The surface of MxaD from Methylobacillus that this nanobody covers is formed by one face of a helix and the loops and short stretches of strand beside it. It offers small hydrophobic side chains, glycine backbone and a few charged groups. The structures and binding effects described here are plausible computed estimates, and none has been measured.

Target sequence: MVSSGINVDKQLSVRESVVLEASASEVWATIGLFGDMAWHPALASTEIVHGEEGQPGAMRVLTLKGGGTIHETLTAWDGQEMTLSYSITESVLPVSDYSATLSIQRDGSRSRVLWVSQFNRKPPSDDQAAIEAITGVFQSGLAQLKAVFR

Starting nanobody: QVQLQESGGGLVQAGGSLRLSCAASGRSIILYGIGWFRQAPGKEREFVATINGLTGITYYTDSVKGRFTISRDNAKNTVYLQMNSLKPDDTAVYYCAAIDFLSGDYDDPDAYDYWGQGTQVTVSS

The predicted pose of the binder on its target:
């Protein structure tokens, strides 16, 4: 059973998308690996520290080039629908109660990548700063995918 | 777009202290790495120190470690450079600058998108 994040009142959301000049299966081969986020330009490293690739309950540690770490748990993974969902368990990012889904929709011979999150701010940051931090993470990653799959 | 304004420069005797301020407006400093760079006459601009506005993680060039401390006050949207045990070699125009908080290029002046106008620090012997 895939768990949704309905237990916690999450007041903030960020939604970003990009259209890529590549097939959905080609893009999924790059972004569908929970243990490998080398495609994201802000990350110095990605490591699964518990569990197995593609299995809900797996945990990864992301190390940011700008400093600090993000610890995440895979909550859902579906290779046929080309979707994965995850939550943050510990992070330097100014967010709490964070969950997100990264998915690909076919768009003819192209692909639409959709990245959606729901969360609350983490004090002392305000709501706008939390939204802008997550927006920056999503936009920088999607811009890199656009450059690679052009 | 963030705007940056330095203050706190001046003339000080060797061994003395100064505190520089970098006041930011337009955007929150948590979205940036805020760095201090300095340029002496006839020399290239050099990295001094940086603080990541989000994480609070700091880096210093070797020649200032133990003497300079960079800090932030998110409520005032301001970064400070406390400069102790000043030497004549610290004489320069000091600039604050902002780079995206996700970037690892904290010591490369060409990676910084936003710059203040500079404040002069002069250390007399």
């Amino acid at each position: 059973m895939v768990s949704s994040g309905i237990n916690v009142d999450k007041q903030l959301s960020v939604r970003e998308s990009v259209v890529l000049e590549a097939s959905a299966s080609e893009v999924w081969a790059t972004i569908g690996l929970f243990g490998d986020m080398a495609w994201h330009p802000a990350l110095a490293s990605t490591e699964i520290v518990h569990g197995e690739e593609g299995q809900p309950g797996a945990m990864r540690v992301l190390t940011l080039k700008g400093g600090g770490t993000i610890h995440e748990t895979l909550t859902a993974w579906d290779g046929q629908e080309m979707t994965l969902s995850y939550s943050i368990t510990e992070s330097v990012l100014p967010v709490s109660d964070y969950s997100a889904t990264l998915s690909i929709q076919r768009d003819g011979s192209r692909s639409r990548v959709l990245w959606v999150s729901q969360f609350n701010r983490k004090p002392p940051s305000d709501d706008q700063a939390a939204i802008e931090a997550i927006t920056g993470v999503f936009q920088s990653g999607l811009a890199q995918l656009k450059a690679v799959f052009r | 777009q963030v705007q940056l304004q330095e203050s706190g420069g001046g003339l000080v005797q060797a061994g003395g202290s100064l505190r520089l301020s970098c006041a930011a407006s337009g955007r929150s400093i948590i979205l940036y790495g805020i760095g201090w760079f300095r340029q002496a006459p006839g020399k290239e601009r050099e990295f001094v120190a940086t603080i990541n506005g989000l994480t609070g993680i700091t880096y210093y060039t070797d020649s200032v470690k133990g003497r300079f401390t960079i800090s932030r006050d998110n409520a005032k949207n301001t970064v400070y450079l406390q400069m102790n045990s000043l030497k004549p070699d610290d004489t320069a125009v000091y600039y604050c600058a902002a780079i995206d908080f996700l970037s690892g290029d904290y010591d490369d002046p060409d990676a910084y998108d936003y710059w203040g106008q500079g404040t002069q620090v002069t250390v007399s012997s």

Numbering runs sequentially along each chain, without an antibody scheme. At the start, the binder's CDR1 lays I30 against target P94 and A129, and L31 against E132 and A133. In CDR2, N52 hydrogen-bonds to the backbone of target G66, I57 rests on G67, and L54 covers the V92 to P94 loop. CDR3 contributes F101 and L102.

In the first round, A111S appears to have no effect on predicted binding. Neither alanine nor serine at this CDR3 position keeps contact with the target, so the added hydroxyl presumably has nothing there to engage. The starting design is retained.

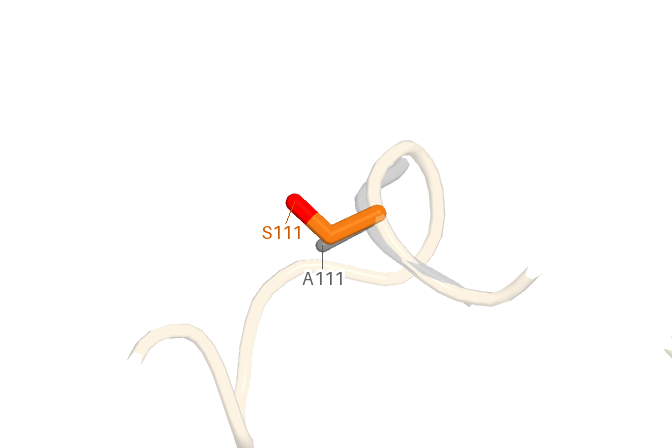
A111S has no target residue near enough to draw; close-ups show the old side chain in gray, the new in orange and target residues in blue. Here and below, any dashes link polar atoms that lie close in one sampled model; the text counts only contacts that most of the models share.

S103Y, also in CDR3, sends predicted binding far below that of the best design so far. The serine only grazes target K65 and G66, and with tyrosine the binder cannot be placed reliably. There may be too little room for a ring, and serine stays.

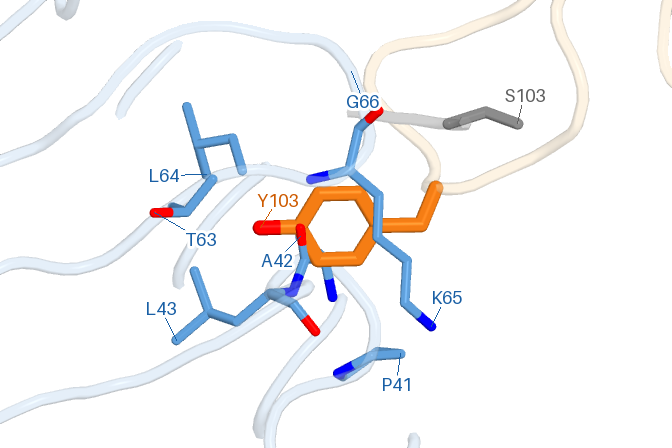
S103Y, laid onto the earlier pose, near target P41, A42, K65 and G66.

Modeling suggests that F101I greatly loosens binding. Binder F101 lies against target L93 and A133, whereas the isoleucine variant finds no convincing fit. A shorter, branched side chain probably cannot replace the broad ring between loop and helix, and the mutation is dropped.

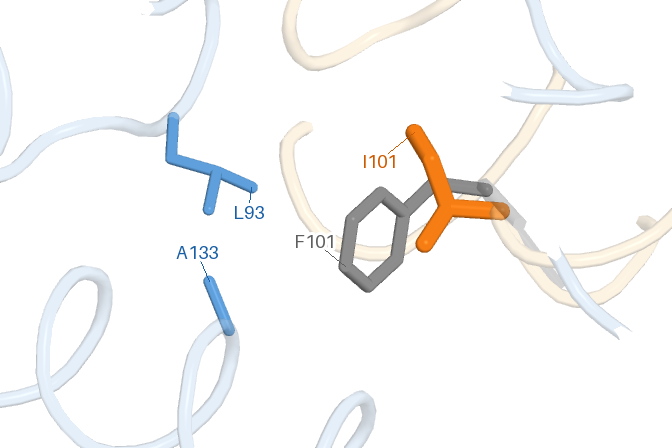
F101I, laid onto the earlier pose, with target L93 and A133.

Compared with the best design so far, the T55S variant ranks higher for predicted binding and is carried forward. This CDR2 residue loses a methyl group but rests on target V92 both before and after, so the contacts do not explain the gain.

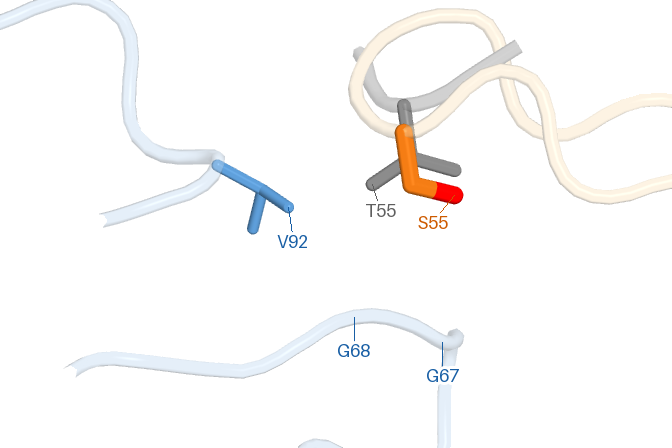
T55S beside target G67, G68 and V92.

L102I appears to impair predicted binding severely. The leucine sits against target A42 and V137 while its backbone hydrogen-bonds to that of G66. Isoleucine meets P41 and A42 instead, without the hydrogen bond, and the binder shifts. In CDR1, S28 and I30 gain contacts with the helix, but L31 loses its own, and R27 gives up a salt bridge it has by now formed with target E132. Branching next to the backbone may be what unseats the loop, and leucine is kept.

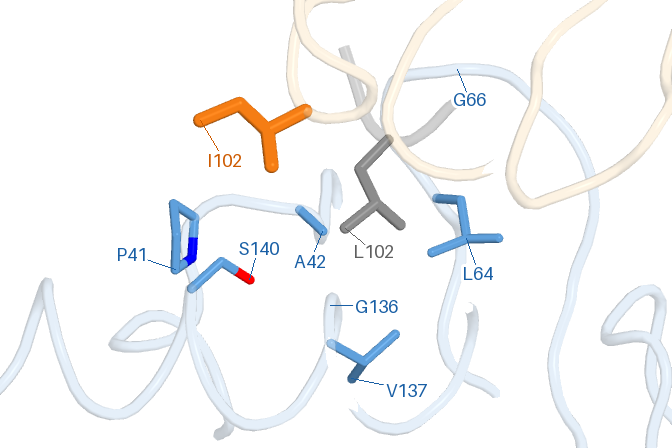
L102I among target P41, A42, G66 and V137.

The next round combines R27K, F101M, L102I and S103G, and predicted binding falls steeply. No dependable complex emerges to show what becomes of the salt bridge or the CDR3 contacts. L102I is damaging alone and could suffice, but the effects cannot be separated, and all four are discarded.

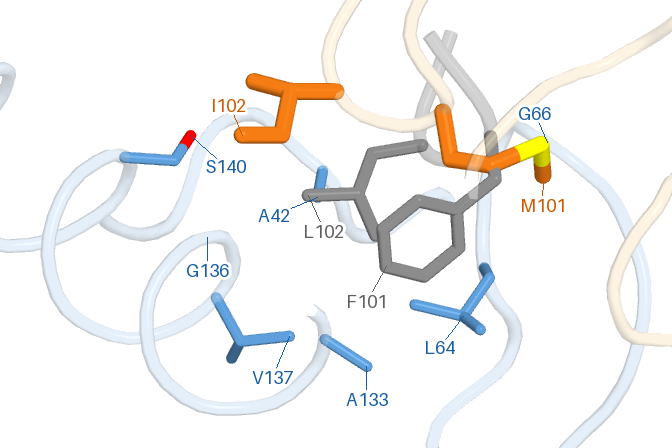
L102I and F101M, laid onto the earlier pose, with target A42, G66, A133 and V137.

Modeled together, L31K, S55A, L102I and G104P loosen binding greatly, and none is kept. The binder's placement becomes uncertain. Lysine puts a charge where leucine lay against target E132 and A133, alanine removes a hydroxyl near V92, and proline constrains the binder's backbone beside target K65 and G66. With L102I present again, none of these can be singled out.

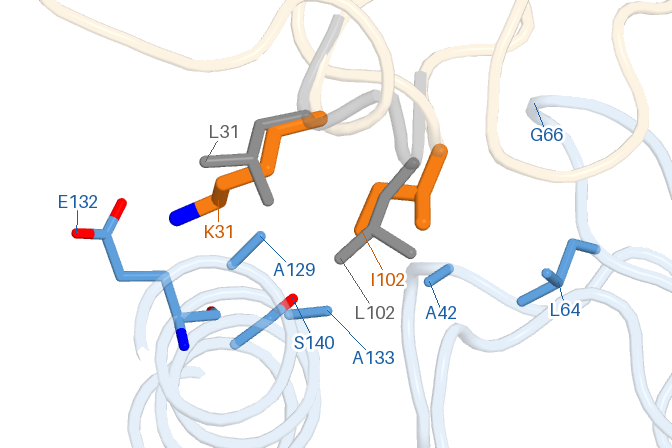
L102I and L31K, laid onto the earlier pose, with target A42, G66, E132 and A133.

Set against the best design so far, R27G ranks lower for predicted binding. Glycine has no side chain to replace the arginine's salt bridge with target E132, and it makes no lasting contact. The lost charge pair is the likely cost, so arginine remains.

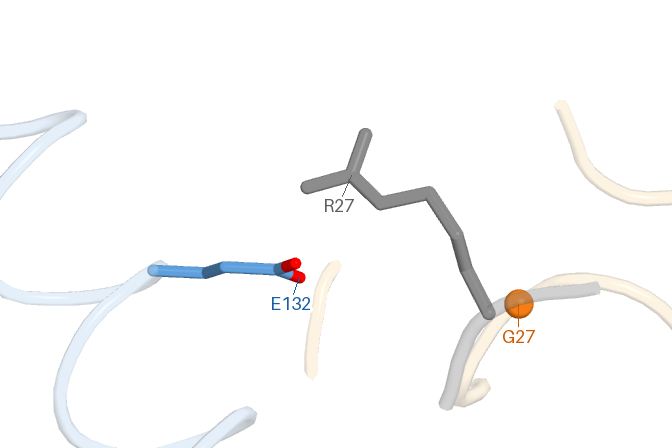
R27G opposite target E132.

S55K appears to impair predicted binding greatly. The serine in CDR2 rests on target V92, whereas the lysine variant settles into no trustworthy position. A long, charged side chain is probably hard to accommodate against this nonpolar spot, where both serine and threonine fit. Serine is kept.

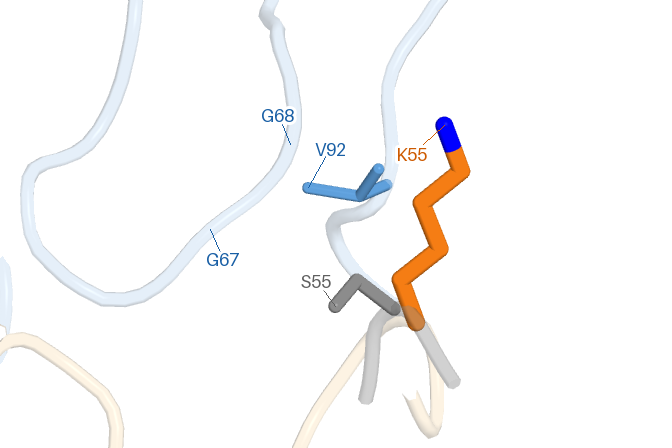
S55K beside target G67, G68 and V92.

With G53A in the binder's CDR2, predicted binding rises, and the mutation joins the design. Neither residue holds a contact with the target, but the interface adjusts: binder L102 gains target G136, while binder I30 leaves P94 and A129 and binder S55 eases away from V92. Alanine may act indirectly by restricting the shapes the loop can adopt.

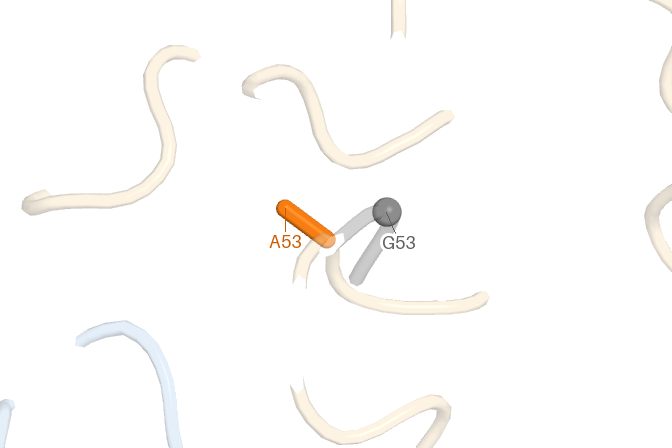
G53A, with no target residue near enough to draw.

The modeled complex suggests that G33S, N52T, S55V and D113Y together tighten binding, and all four are carried forward. Positions 33 in CDR1 and 113 in CDR3 stay out of steady contact. T52 only brushes target G66, giving up the asparagine's hydrogen bond, and V55 skims G67, G68 and V92 as serine did. Binder L54 loses target L93. The new contacts are in CDR1, where R27 now also presses against target E132, Y32 hydrogen-bonds to it, and L31 reaches P94. This closer fit may explain the gain, though the round credits no single mutation.

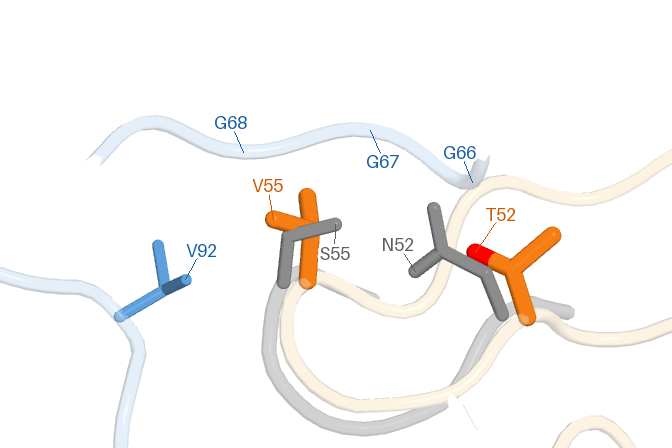
S55V and N52T beside target G66, G67, G68 and V92.

Beside the best design so far, the L54I variant ranks far lower for predicted binding. Both isomers rest on target V92, but the hydrogen bond from binder Y32 to target E132 disappears. Moving a branch point in CDR2 may thus disturb how CDR1 sits, and leucine is retained.

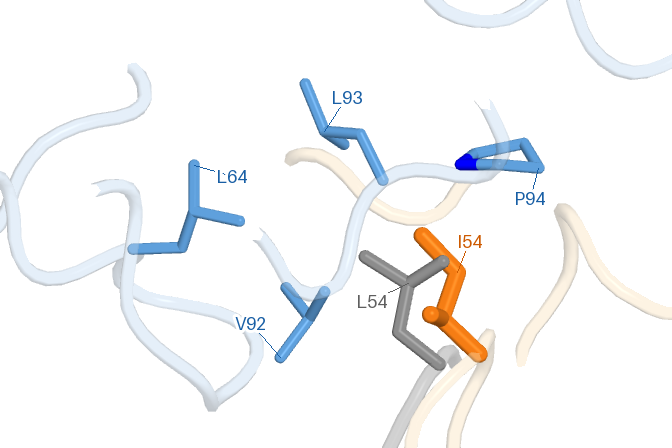
L54I with target L64, V92, L93 and P94.

F101Y appears to impair predicted binding severely and is set aside. Tyrosine keeps the ring's contacts with target L93, A133 and V137 and adds hydrogen bonds to the backbone of the latter two. The contacts alone do not explain the loss. Perhaps these bonds fail to repay the cost of stripping water from a hydroxyl and fitting it against the helix.

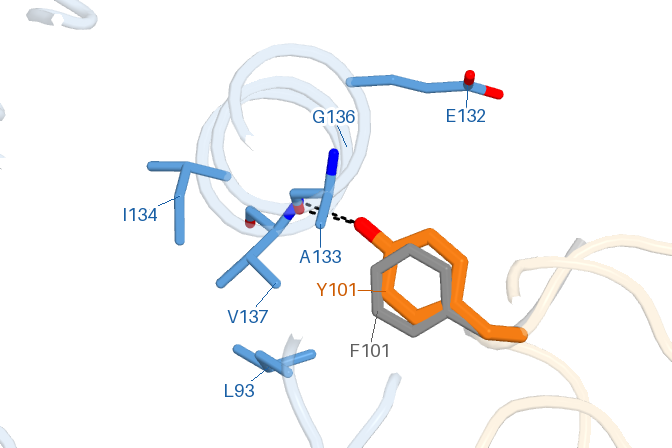
F101Y with target L93, A133 and V137.

With I30D, T52S, L54I and S103F on the binder, predicted binding drops sharply, and none is adopted. Binder I30 has only light contact with target S125, as T52 and S103 have with G66, and the variant has no reliable placement. L54I and a ring at 103 are both suspects from earlier rounds, although neither is isolated here.

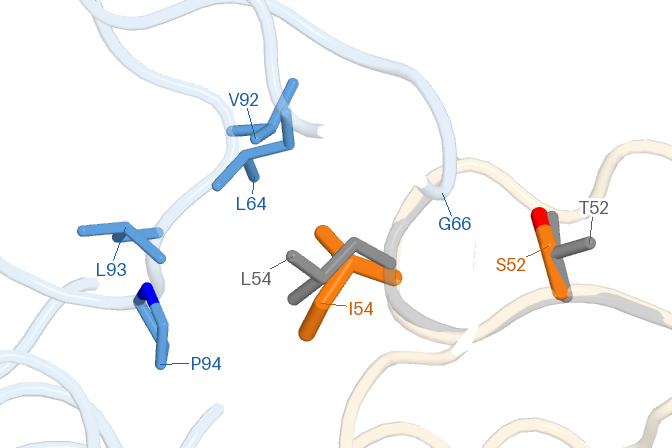
L54I and T52S, laid onto the earlier pose, with target G66, V92, L93 and P94.

Modeling suggests that T52N, which restores the starting residue, loosens binding. The hydrogen bond to target G66 returns, binder I30 regains P94 and A129, and L54 regains P94. In exchange, binder L31 loses P94 and A129, and R27 lies less closely on E132. Threonine stays, apparently because the CDR1 arrangement it permits is worth more than the local bond.

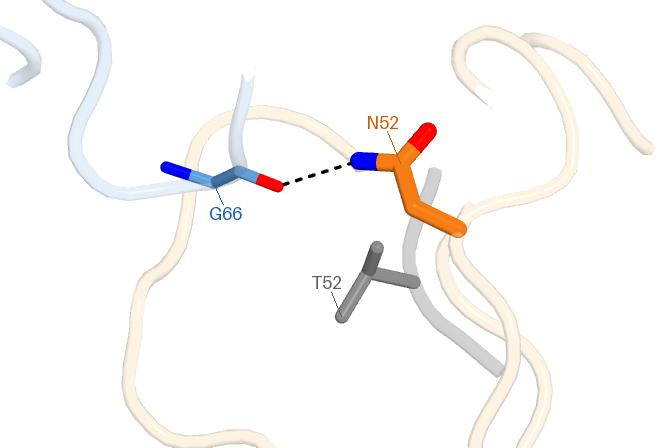
T52N beside target G66.

Compared with the best design so far, the L54P variant ranks far lower for predicted binding. Proline still meets target V92, but binder F101 loses target V137. As with isoleucine here, the local contact survives while a distant one fails, which suggests that leucine helps position the binder as a whole. The mutation is not kept.

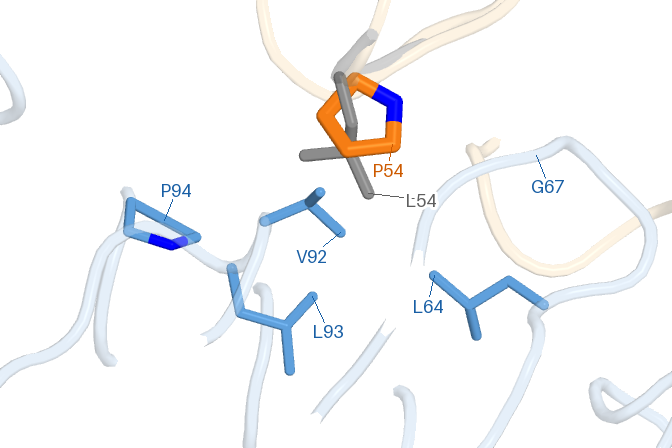
L54P with target L64, G67, V92, L93 and P94.

The best design overall carries G33S, N52T, G53A, T55V and D113Y, and its predicted binding ranks far above the start, with a confidently modeled interface.

Final nanobody: QVQLQESGGGLVQAGGSLRLSCAASGRSIILYSIGWFRQAPGKEREFVATITALVGITYYTDSVKGRFTISRDNAKNTVYLQMNSLKPDDTAVYYCAAIDFLSGDYDDPDAYYYWGQGTQVTVSS

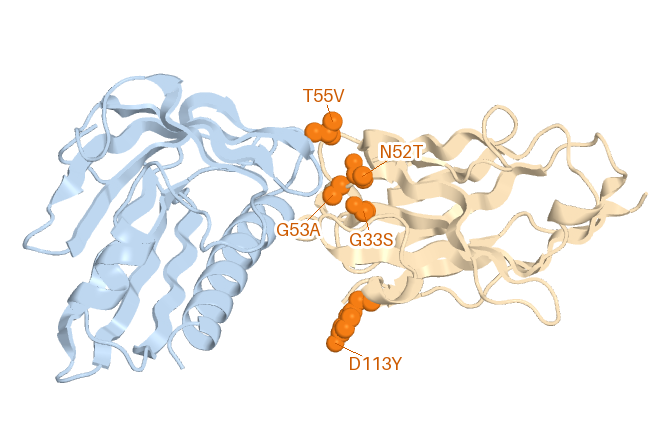
The final complex, with the target pale blue, the binder pale orange and the side chains that differ from the start as orange spheres.

The predictions favor a closely fitted hydrophobic center, with binder F101 on target L93, A133 and V137, L102 on A42, G136 and V137, and L54 on V92. Shape matters, since isoleucine substitutes poorly at all three, as do tyrosine at 101 and proline at 54. In CDR1 they favor leucine at 31, spanning target P94 and the helix, with arginine at 27 and tyrosine at 32 as polar partners for E132. In CDR2 they prefer threonine at 52, alanine at 53 and a compact, uncharged residue at 55. They disfavor lysine at 55, a bulky ring at 103, and hydrogen bonds gained at the expense of the surrounding fit.